# Minibinder design against a Myxococcota methyltransferase domain protein

The target was a putative DNA binding 3-demethylubiquinone-9 3-methyltransferase domain protein from Myxococcota, possibly a single domain of it.

Target sequence: MTIQQVDPYLSFDGDAAAAIALYERALGAQVERIMRYGDVKEFASVPGHAARVMHCVLRLGASRVLLSDAPPGMEVATASRVHVSLDFDDAAEAAAKFDALAAGGRVLYPLHDTFFGAKLGGLTDRFGISWTFHCAAAPTKA

Starting binder sequence: GPRRPGEKFTAKEEREIEAKAEKIFDRVLAEMDSDDDKALFAAQRYTTVRRMAALLRELLRLQ

Co-folded model of the target and the binder:
């Protein structure tokens, strides 16, 4: 077995700190580590760059998501074939967090019941990150 | 002396800037005290070193 772990890596264009705040509020994400370029002595006084996020580890449930701000002038993709998928075991929590994360963004398809007993939804948040929400059905259905 | 905005660095200067960025990255990595956090940060070496090199170029243009 050669692959040890897969962690999503999210790339931002100077607004990673604002995205972290959204994920804390909307998803209950916990910052395990954050480092900004201004924390490095050589870069502490570089105008417009000191606040950019160099390294961040967010904990989301049992999983981790990595993120940073891309270098200035580097084009960050505005569309992606990749979604970060969130699995929930509680429908009310999934719905509340879906709505909170979608604020200022775009619902791709609303959280809805499927024929195979799960809820599915998709959104792109206001920072351009795409998310899929999945929640298994409650165990007892009449 | 200060470089003007947009003035190009020589190939030798670019190699020296990149080498310095690598050294700064290595120092920041070595100062971390969690093996798990070190591994996660080390995985970002390429992107972070490029960013540090861009910042070093900005600093050199201000000198």
């Amino acid at each position: 077995m050669t692959i040890q772990q897969v962690d999503p890596y999210l790339s931002f264009d100077g607004d990673a700190a604002a995205a972290i705040a959204l994920y804390e509020r909307a998803l209950g994400a916990q910052v395990e580590r954050i480092m900004r370029y201004g924390d490095v002595k050589e870069f502490a006084s570089v105008p417009g760059h000191a606040a950019r996020v160099m390294h961040c580890v967010l904990r989301l449930g049992a999983s981790r998501v990595l993120l940073s701000d891309a270098p200035p002038g580097m084009e960050v993709a505005t569309a992606s074939r990749v979604h970060v998928s969130l699995d929930f075991d509680d429908a009310a929590e999934a719905a509340a967090k879906f709505d909170a994360l979608a604020a200022g963004g775009r619902v791709l398809y609303p959280l809805h019941d499927t024929f195979f007993g799960a809820k599915l939804g998709g959104l792109t948040d206001r920072f351009g990150i795409s998310w899929t929400f999945h929640c298994a059905a409650a165990p007892t259905k009449a | 002396g200060p470089r003007r905005p947009g003035e190009k660095f020589t190939a030798k200067e670019e190699r020296e800037i990149e080498a310095k960025a690598e050294k700064i990255f290595d120092r920041v990595l070595a100062e971390m005290d969690s093996d798990d956090d070190k591994a996660l940060f080390a995985a970002q070496r390429y992107t972070t070193v490029r960013r540090m090199a861009a910042l070093l170029r900005e600093l050199l243009r201000l000198q």

All structures and effects on binding described here were predicted computationally, not measured in a laboratory.

## Step 1: I24G, R50L

Binder I24, in the first helix, rested against target E42 and F43, while R50, in the second, had no steady partner. The variant ranked lower than the parent sequence and could not be placed reliably. Glycine removes the side chain and tends to destabilize helices, which may have contributed.

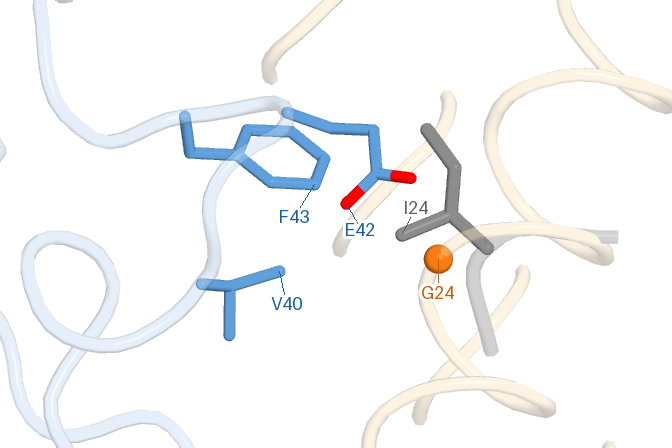
I24G near target V40, E42 and F43, with old side chains gray, new ones orange and target residues blue. Only one of the repeated predictions is pictured each time, with dashes for its possible hydrogen bonds; some don't hold up in repeat predictions, and the text doesn't count them.

## Step 2: F41L, L55M, L59A

Along the second helix, F41 touched target M35, M54 and H55; L55 touched target Y37, F43 and H49; and L59 touched target F43 and V46. The ranking was essentially unchanged, and the parent sequence stayed. Both smaller side chains lost packing, and binder D37 lost its contacts. Possibly in compensation, the flexible M55 extended to target V46 and P72, and binder R51 gained hydrogen bonds.

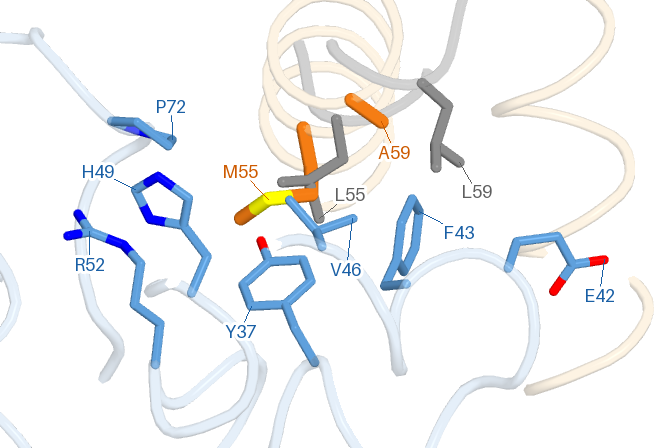
L55M and L59A with target Y37, F43, V46 and H49.

## Step 3: R50Y, M52W, L55Q

Binder M52 and L55 both met target F43, whereas R50 lacked a regular contact. These mutations were predicted to impair binding, and no dependable pose emerged. Tryptophan may have crowded the site, or glutamine may have been too polar for it.

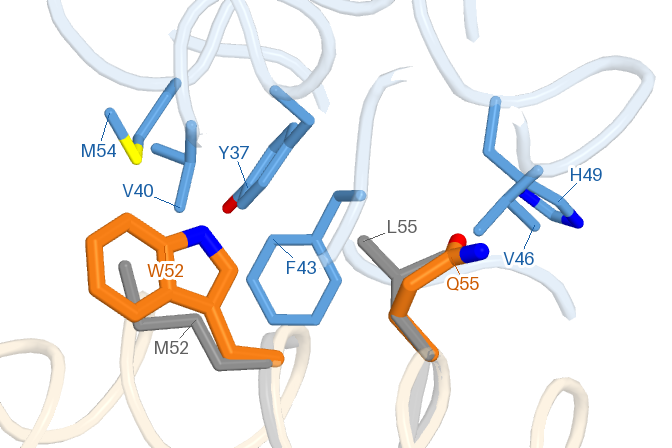
L55Q and M52W, overlaid on the parent pose, near target Y37, F43 and M54.

## Step 4: I24H, R27H, L40W

Binder I24 lay against target E42 and F43, R27 formed a salt bridge with target E42, and L40 covered target V57, R64 and L66. The design ranked lower, with its placement uncertain. Losing the salt bridge and forcing a large ring against the target's strands were both plausible costs.

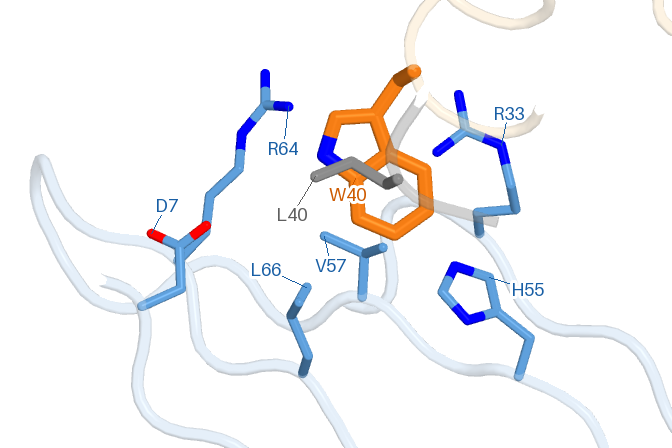
L40W beside target V57, R64 and L66.

## Step 5: I24E, R51K, L55F

Binder R51 lay against target Y37, P71 and P72, while I24 and L55 shared target F43. Predicted binding was impaired, and the model settled on no trustworthy pose. Among other possibilities, the new glutamate could have repelled target E42.

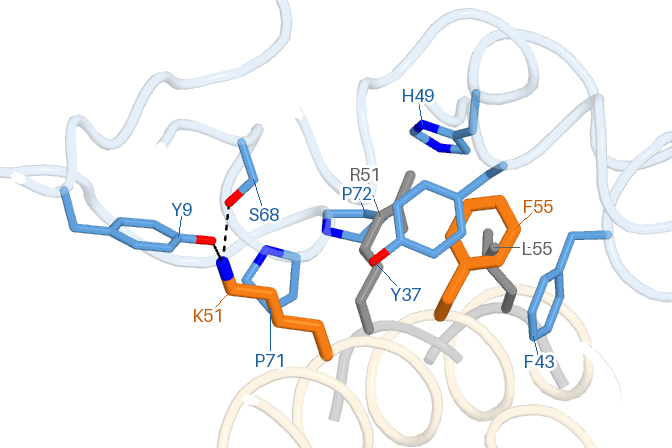
R51K and L55F with target Y37, F43, H49 and P71.

## Step 6: Q44R, E58I

In the second helix, Q44 touched target Y9, and E58 made no lasting contact. Together the mutations were predicted to improve binding, and both entered the parent sequence. R44 added a hydrogen bond to target Y9, while I58 reached target V46 and H49. Extending the helix's nonpolar face probably helped, though the two contributions were not separated.

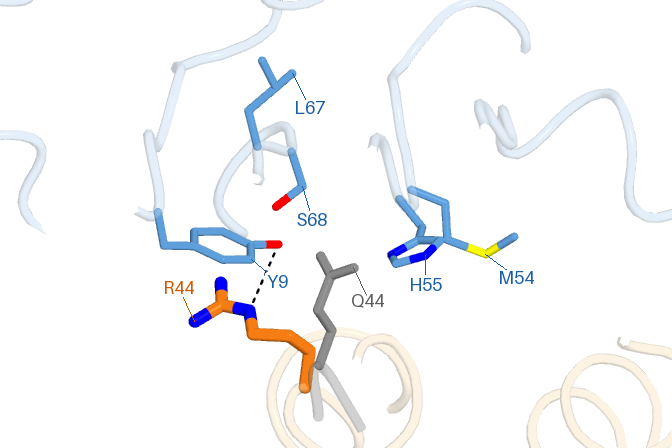
Q44R beside target Y9, M54 and S68.

## Step 7: I24F, M52F, L59F

Binder I24 and M52 contacted target F43, and L59 now contacted only target V46. This variant ranked below the parent sequence. F24 added target V40 and F52 added target Y37 and M54, but binder V28 lost target V40 and binder T48 lost target M54. The rings seemed to displace their neighbors' packing rather than supplement it.

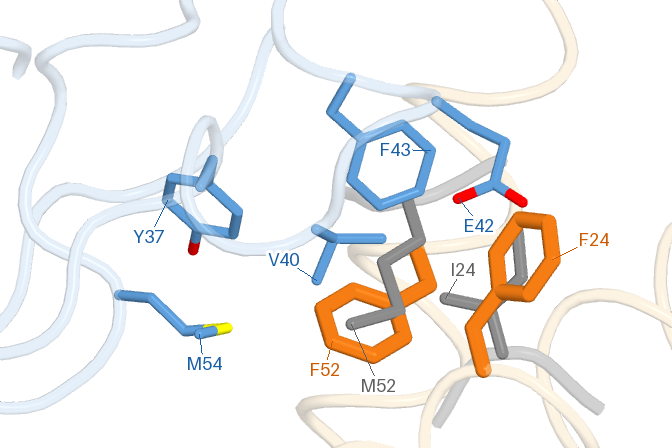
M52F and I24F with target Y37, V40, F43 and M54.

## Step 8: I24Q, R51K, L55Y

Binder I24 and L55 lay on target F43, and R51 now hydrogen-bonded to the backbone of target A70. The design ranked far lower and lacked a reliable pose. Polar groups near the phenylalanine, or the loss of arginine's flat guanidinium group, might have been responsible.

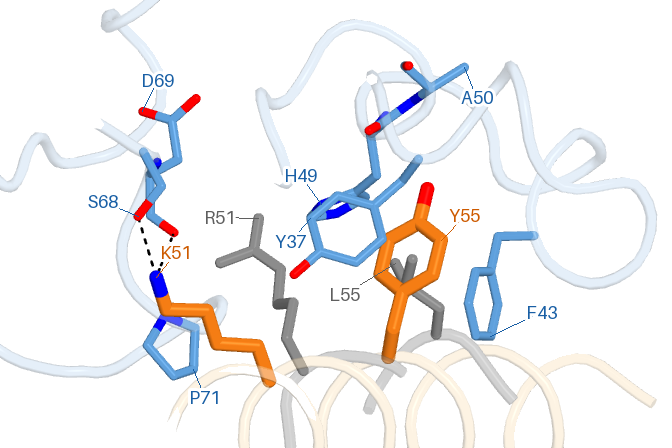
R51K and L55Y near target Y37, F43, H49 and P71.

## Step 9: I24V, M52K, L55M

Binder I24, M52 and L55 all converged on target F43. The mutations were predicted to impair binding severely, leaving the pose unresolved. Since L55M had been tolerated in step 2, suspicion fell on the shorter valine and especially on lysine's charge in a nonpolar site.

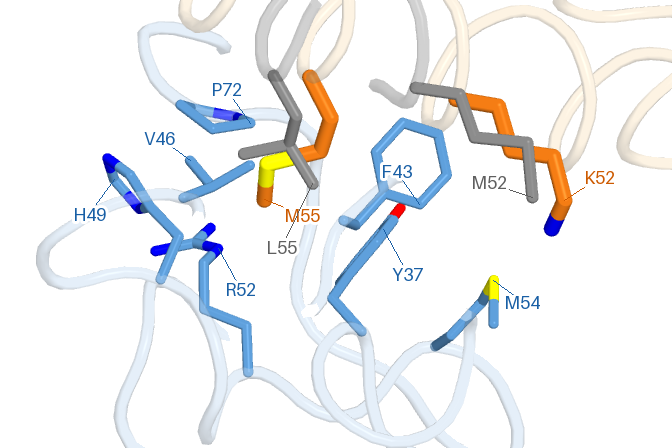
L55M and M52K near target Y37, F43 and M54.

## Step 10: R27M, R44H, L59V

Binder R27 paired with target E42, R44 hydrogen-bonded to target Y9, and L59 touched target V46. A lower ranking followed, without a credible pose. Methionine cannot form the salt bridge and histidine has less reach than arginine, so either could have mattered.

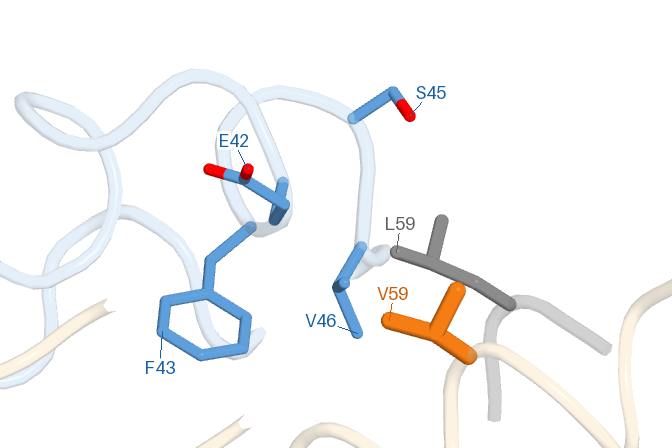
L59V near target F43 and V46.

## Step 11: M32F, L59T, L62I

Binder M32, in the loop between the helices, touched target M35, while L59 and L62 met target V46 and P47, respectively. The variant ranked lower. F32 gained target R33 and H55, but T59 only grazed the target, I62 lost steady contact, and binder V28 left target V40. These losses apparently outweighed the gain.

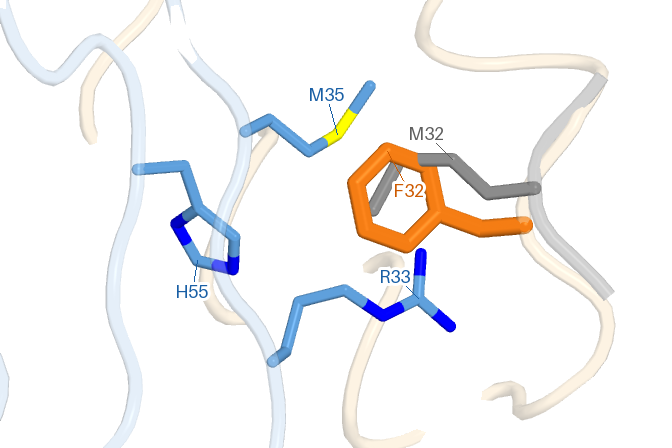
M32F with target R33, M35 and H55.

## Step 12: R51Y, M52I, I58F

Binder R51 sat among target Y37, P71 and P72, close to the like charge of target R52. Binder M52 touched target F43, and I58 touched target V46 and H49. The combination ranked higher and became the parent sequence.

Y51 hydrogen-bonded to target H49 and R52, I52 kept target F43, and F58 met target V46 and P47. A neutral ring plausibly relieved the repulsion while fitting against the prolines, although it was not tested alone.

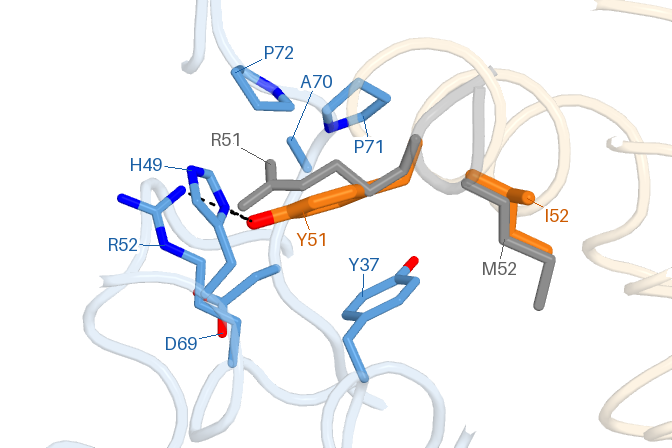
R51Y and M52I with target Y37, H49, R52, P71 and P72.

## Step 13: I24L, Y51R, I52M

Binder I24 now touched only target E42, Y51 filled the site around target Y37 and R52, and I52 met target F43. This design ranked far lower. L24 and M52 both contacted target F43, but R51 kept only target P71 and made a new hydrogen bond to target S68. Vacating most of the tyrosine's site was the likeliest cost.

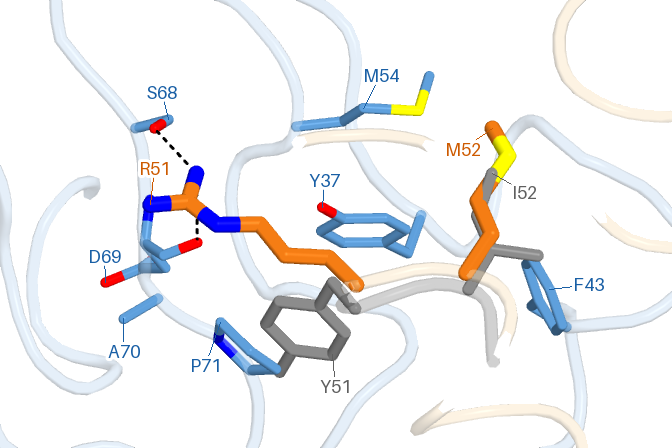
Y51R and I52M with target Y37, F43, S68 and P71.

## Step 14: Y51I, L59W

Binder Y51 hydrogen-bonded to target H49 and R52, and L59 lay on target F43 and V46. The pair was predicted to impair binding greatly, and no convincing pose was found. Isoleucine offers neither a ring nor side-chain hydrogen bonds, and tryptophan may have been too bulky.

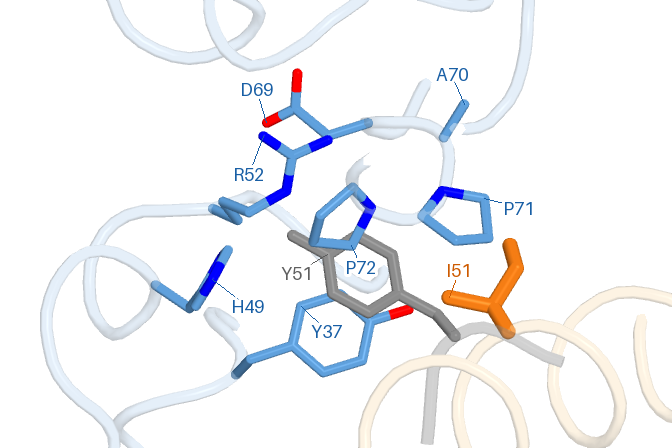
Y51I near target Y37, H49, R52 and P71.

## Step 15: Y51H, I52M, F58I

Binder Y51 lay between target Y37 and the loop at A70 to P72, I52 touched target F43, and F58 touched target V46 and P47. Predicted binding improved, so all three mutations joined the parent sequence.

H51 hydrogen-bonded to target Y37 and R52 and to the backbone of target D69 and A70. M52 spanned target Y37 and F43, I58 returned to target H49, and binder I24 and V28 regained target F43 and V40. The benefit may have come from this broader packing as much as from histidine.

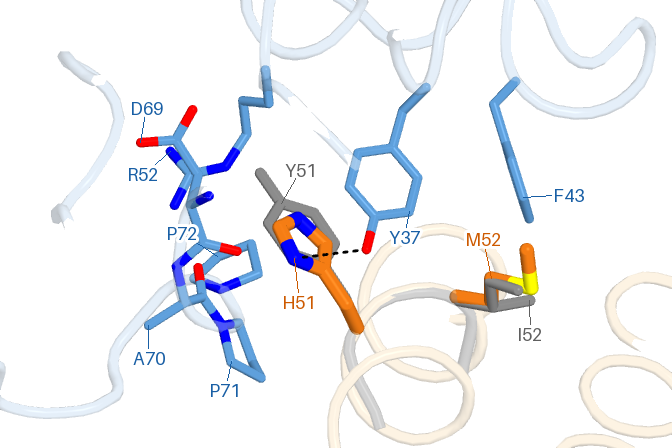
Y51H and I52M with target Y37, F43, R52, D69 and A70.

## Step 16: T47I, H51Y

Binder T47 touched target P71, beside the hydrogen-bond network of H51. The variant ranked about level with the parent sequence, which was retained. I47 added target M74 and Y51 bonded to target H49 and R52, while binder T48 and M52 lost target Y37. The gains and losses appeared to cancel.

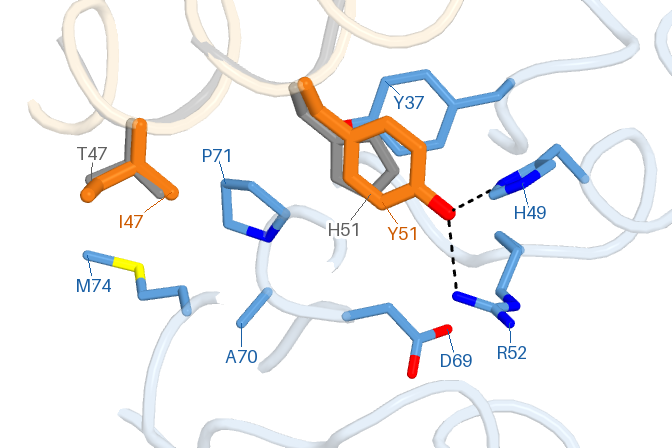
H51Y and T47I with target Y37, H49, R52, P71 and M74.

## Step 17: H51Y, L62M

Binder H51 bonded to target Y37, R52 and the nearby backbone, and L62 rested on target P47. Predicted binding hardly changed, and neither mutation was kept. M62 preserved its contact, and Y51 behaved as in step 16. Either ring therefore seemed suitable, suggesting that the gain in step 15 owed something to M52 or I58.

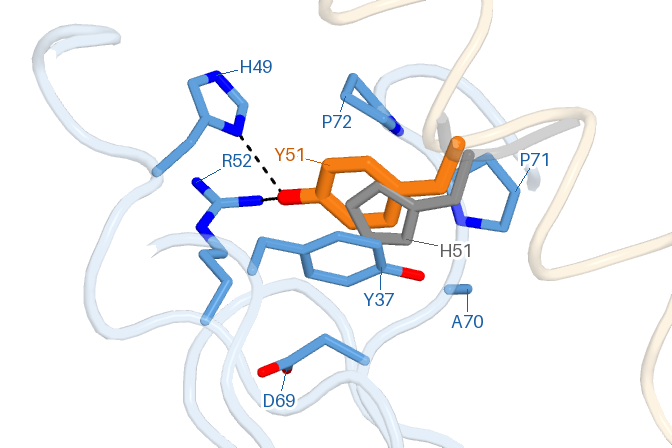
H51Y with target Y37, H49, R52 and P71.

## Step 18: D37R, L40N

Early in the second helix, D37 formed a salt bridge with target R33 and a hydrogen bond with target H55, while L40 covered target R64 and L66. The mutations were predicted to impair binding. R37 faced the like charge of target R33, N40 merely brushed target H55, and binder F41 lost target M35 and H55. Repulsion and lost nonpolar packing probably both contributed.

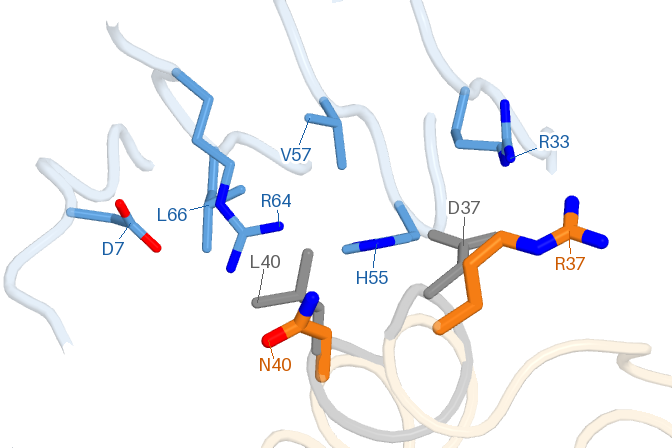
D37R and L40N with target R33, H55, R64 and L66.

## What the predictions favor

The best design came from step 15 and carried Q44R, R51H and E58I. It ranked far higher than the start, with a confidently predicted interface.

Final binder sequence: GPRRPGEKFTAKEEREIEAKAEKIFDRVLAEMDSDDDKALFAARRYTTVRHMAALLRILLRLQ

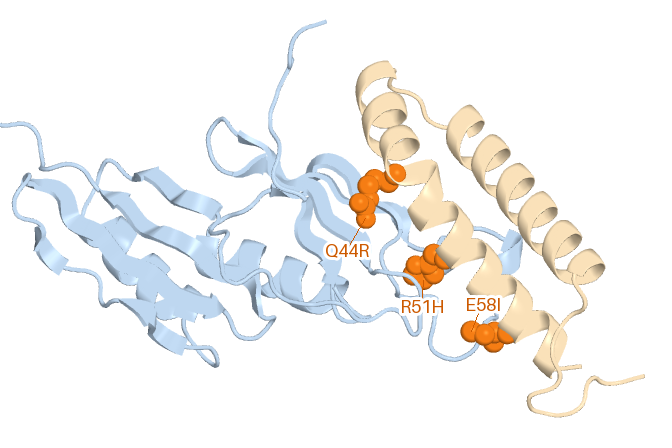
The final complex, with the target pale blue, the binder pale orange and side chains changed from the start as orange spheres.

The predictions favor a neutral, hydrogen-bonding ring, histidine or tyrosine, at binder position 51, facing target Y37, R52 and the D69 to P72 segment. Around target F43, V46 and H49, they favor nonpolar, nonaromatic side chains: binder I24, M52, L55, L56, I58 and L59.

On the target's strands, the best model used binder L40 and F41 for packing and R44 against target Y9. Binder D36, D37 and R27 supplied opposite charges to target R64, R33 and E42, respectively.

The predictions disfavor polar or charged residues around target F43, several added rings there, and positive charges facing target R33 or R52. Every variant that replaced binder I24 also ranked lower. Because mutations always came in groups, these preferences for individual positions remain inferences.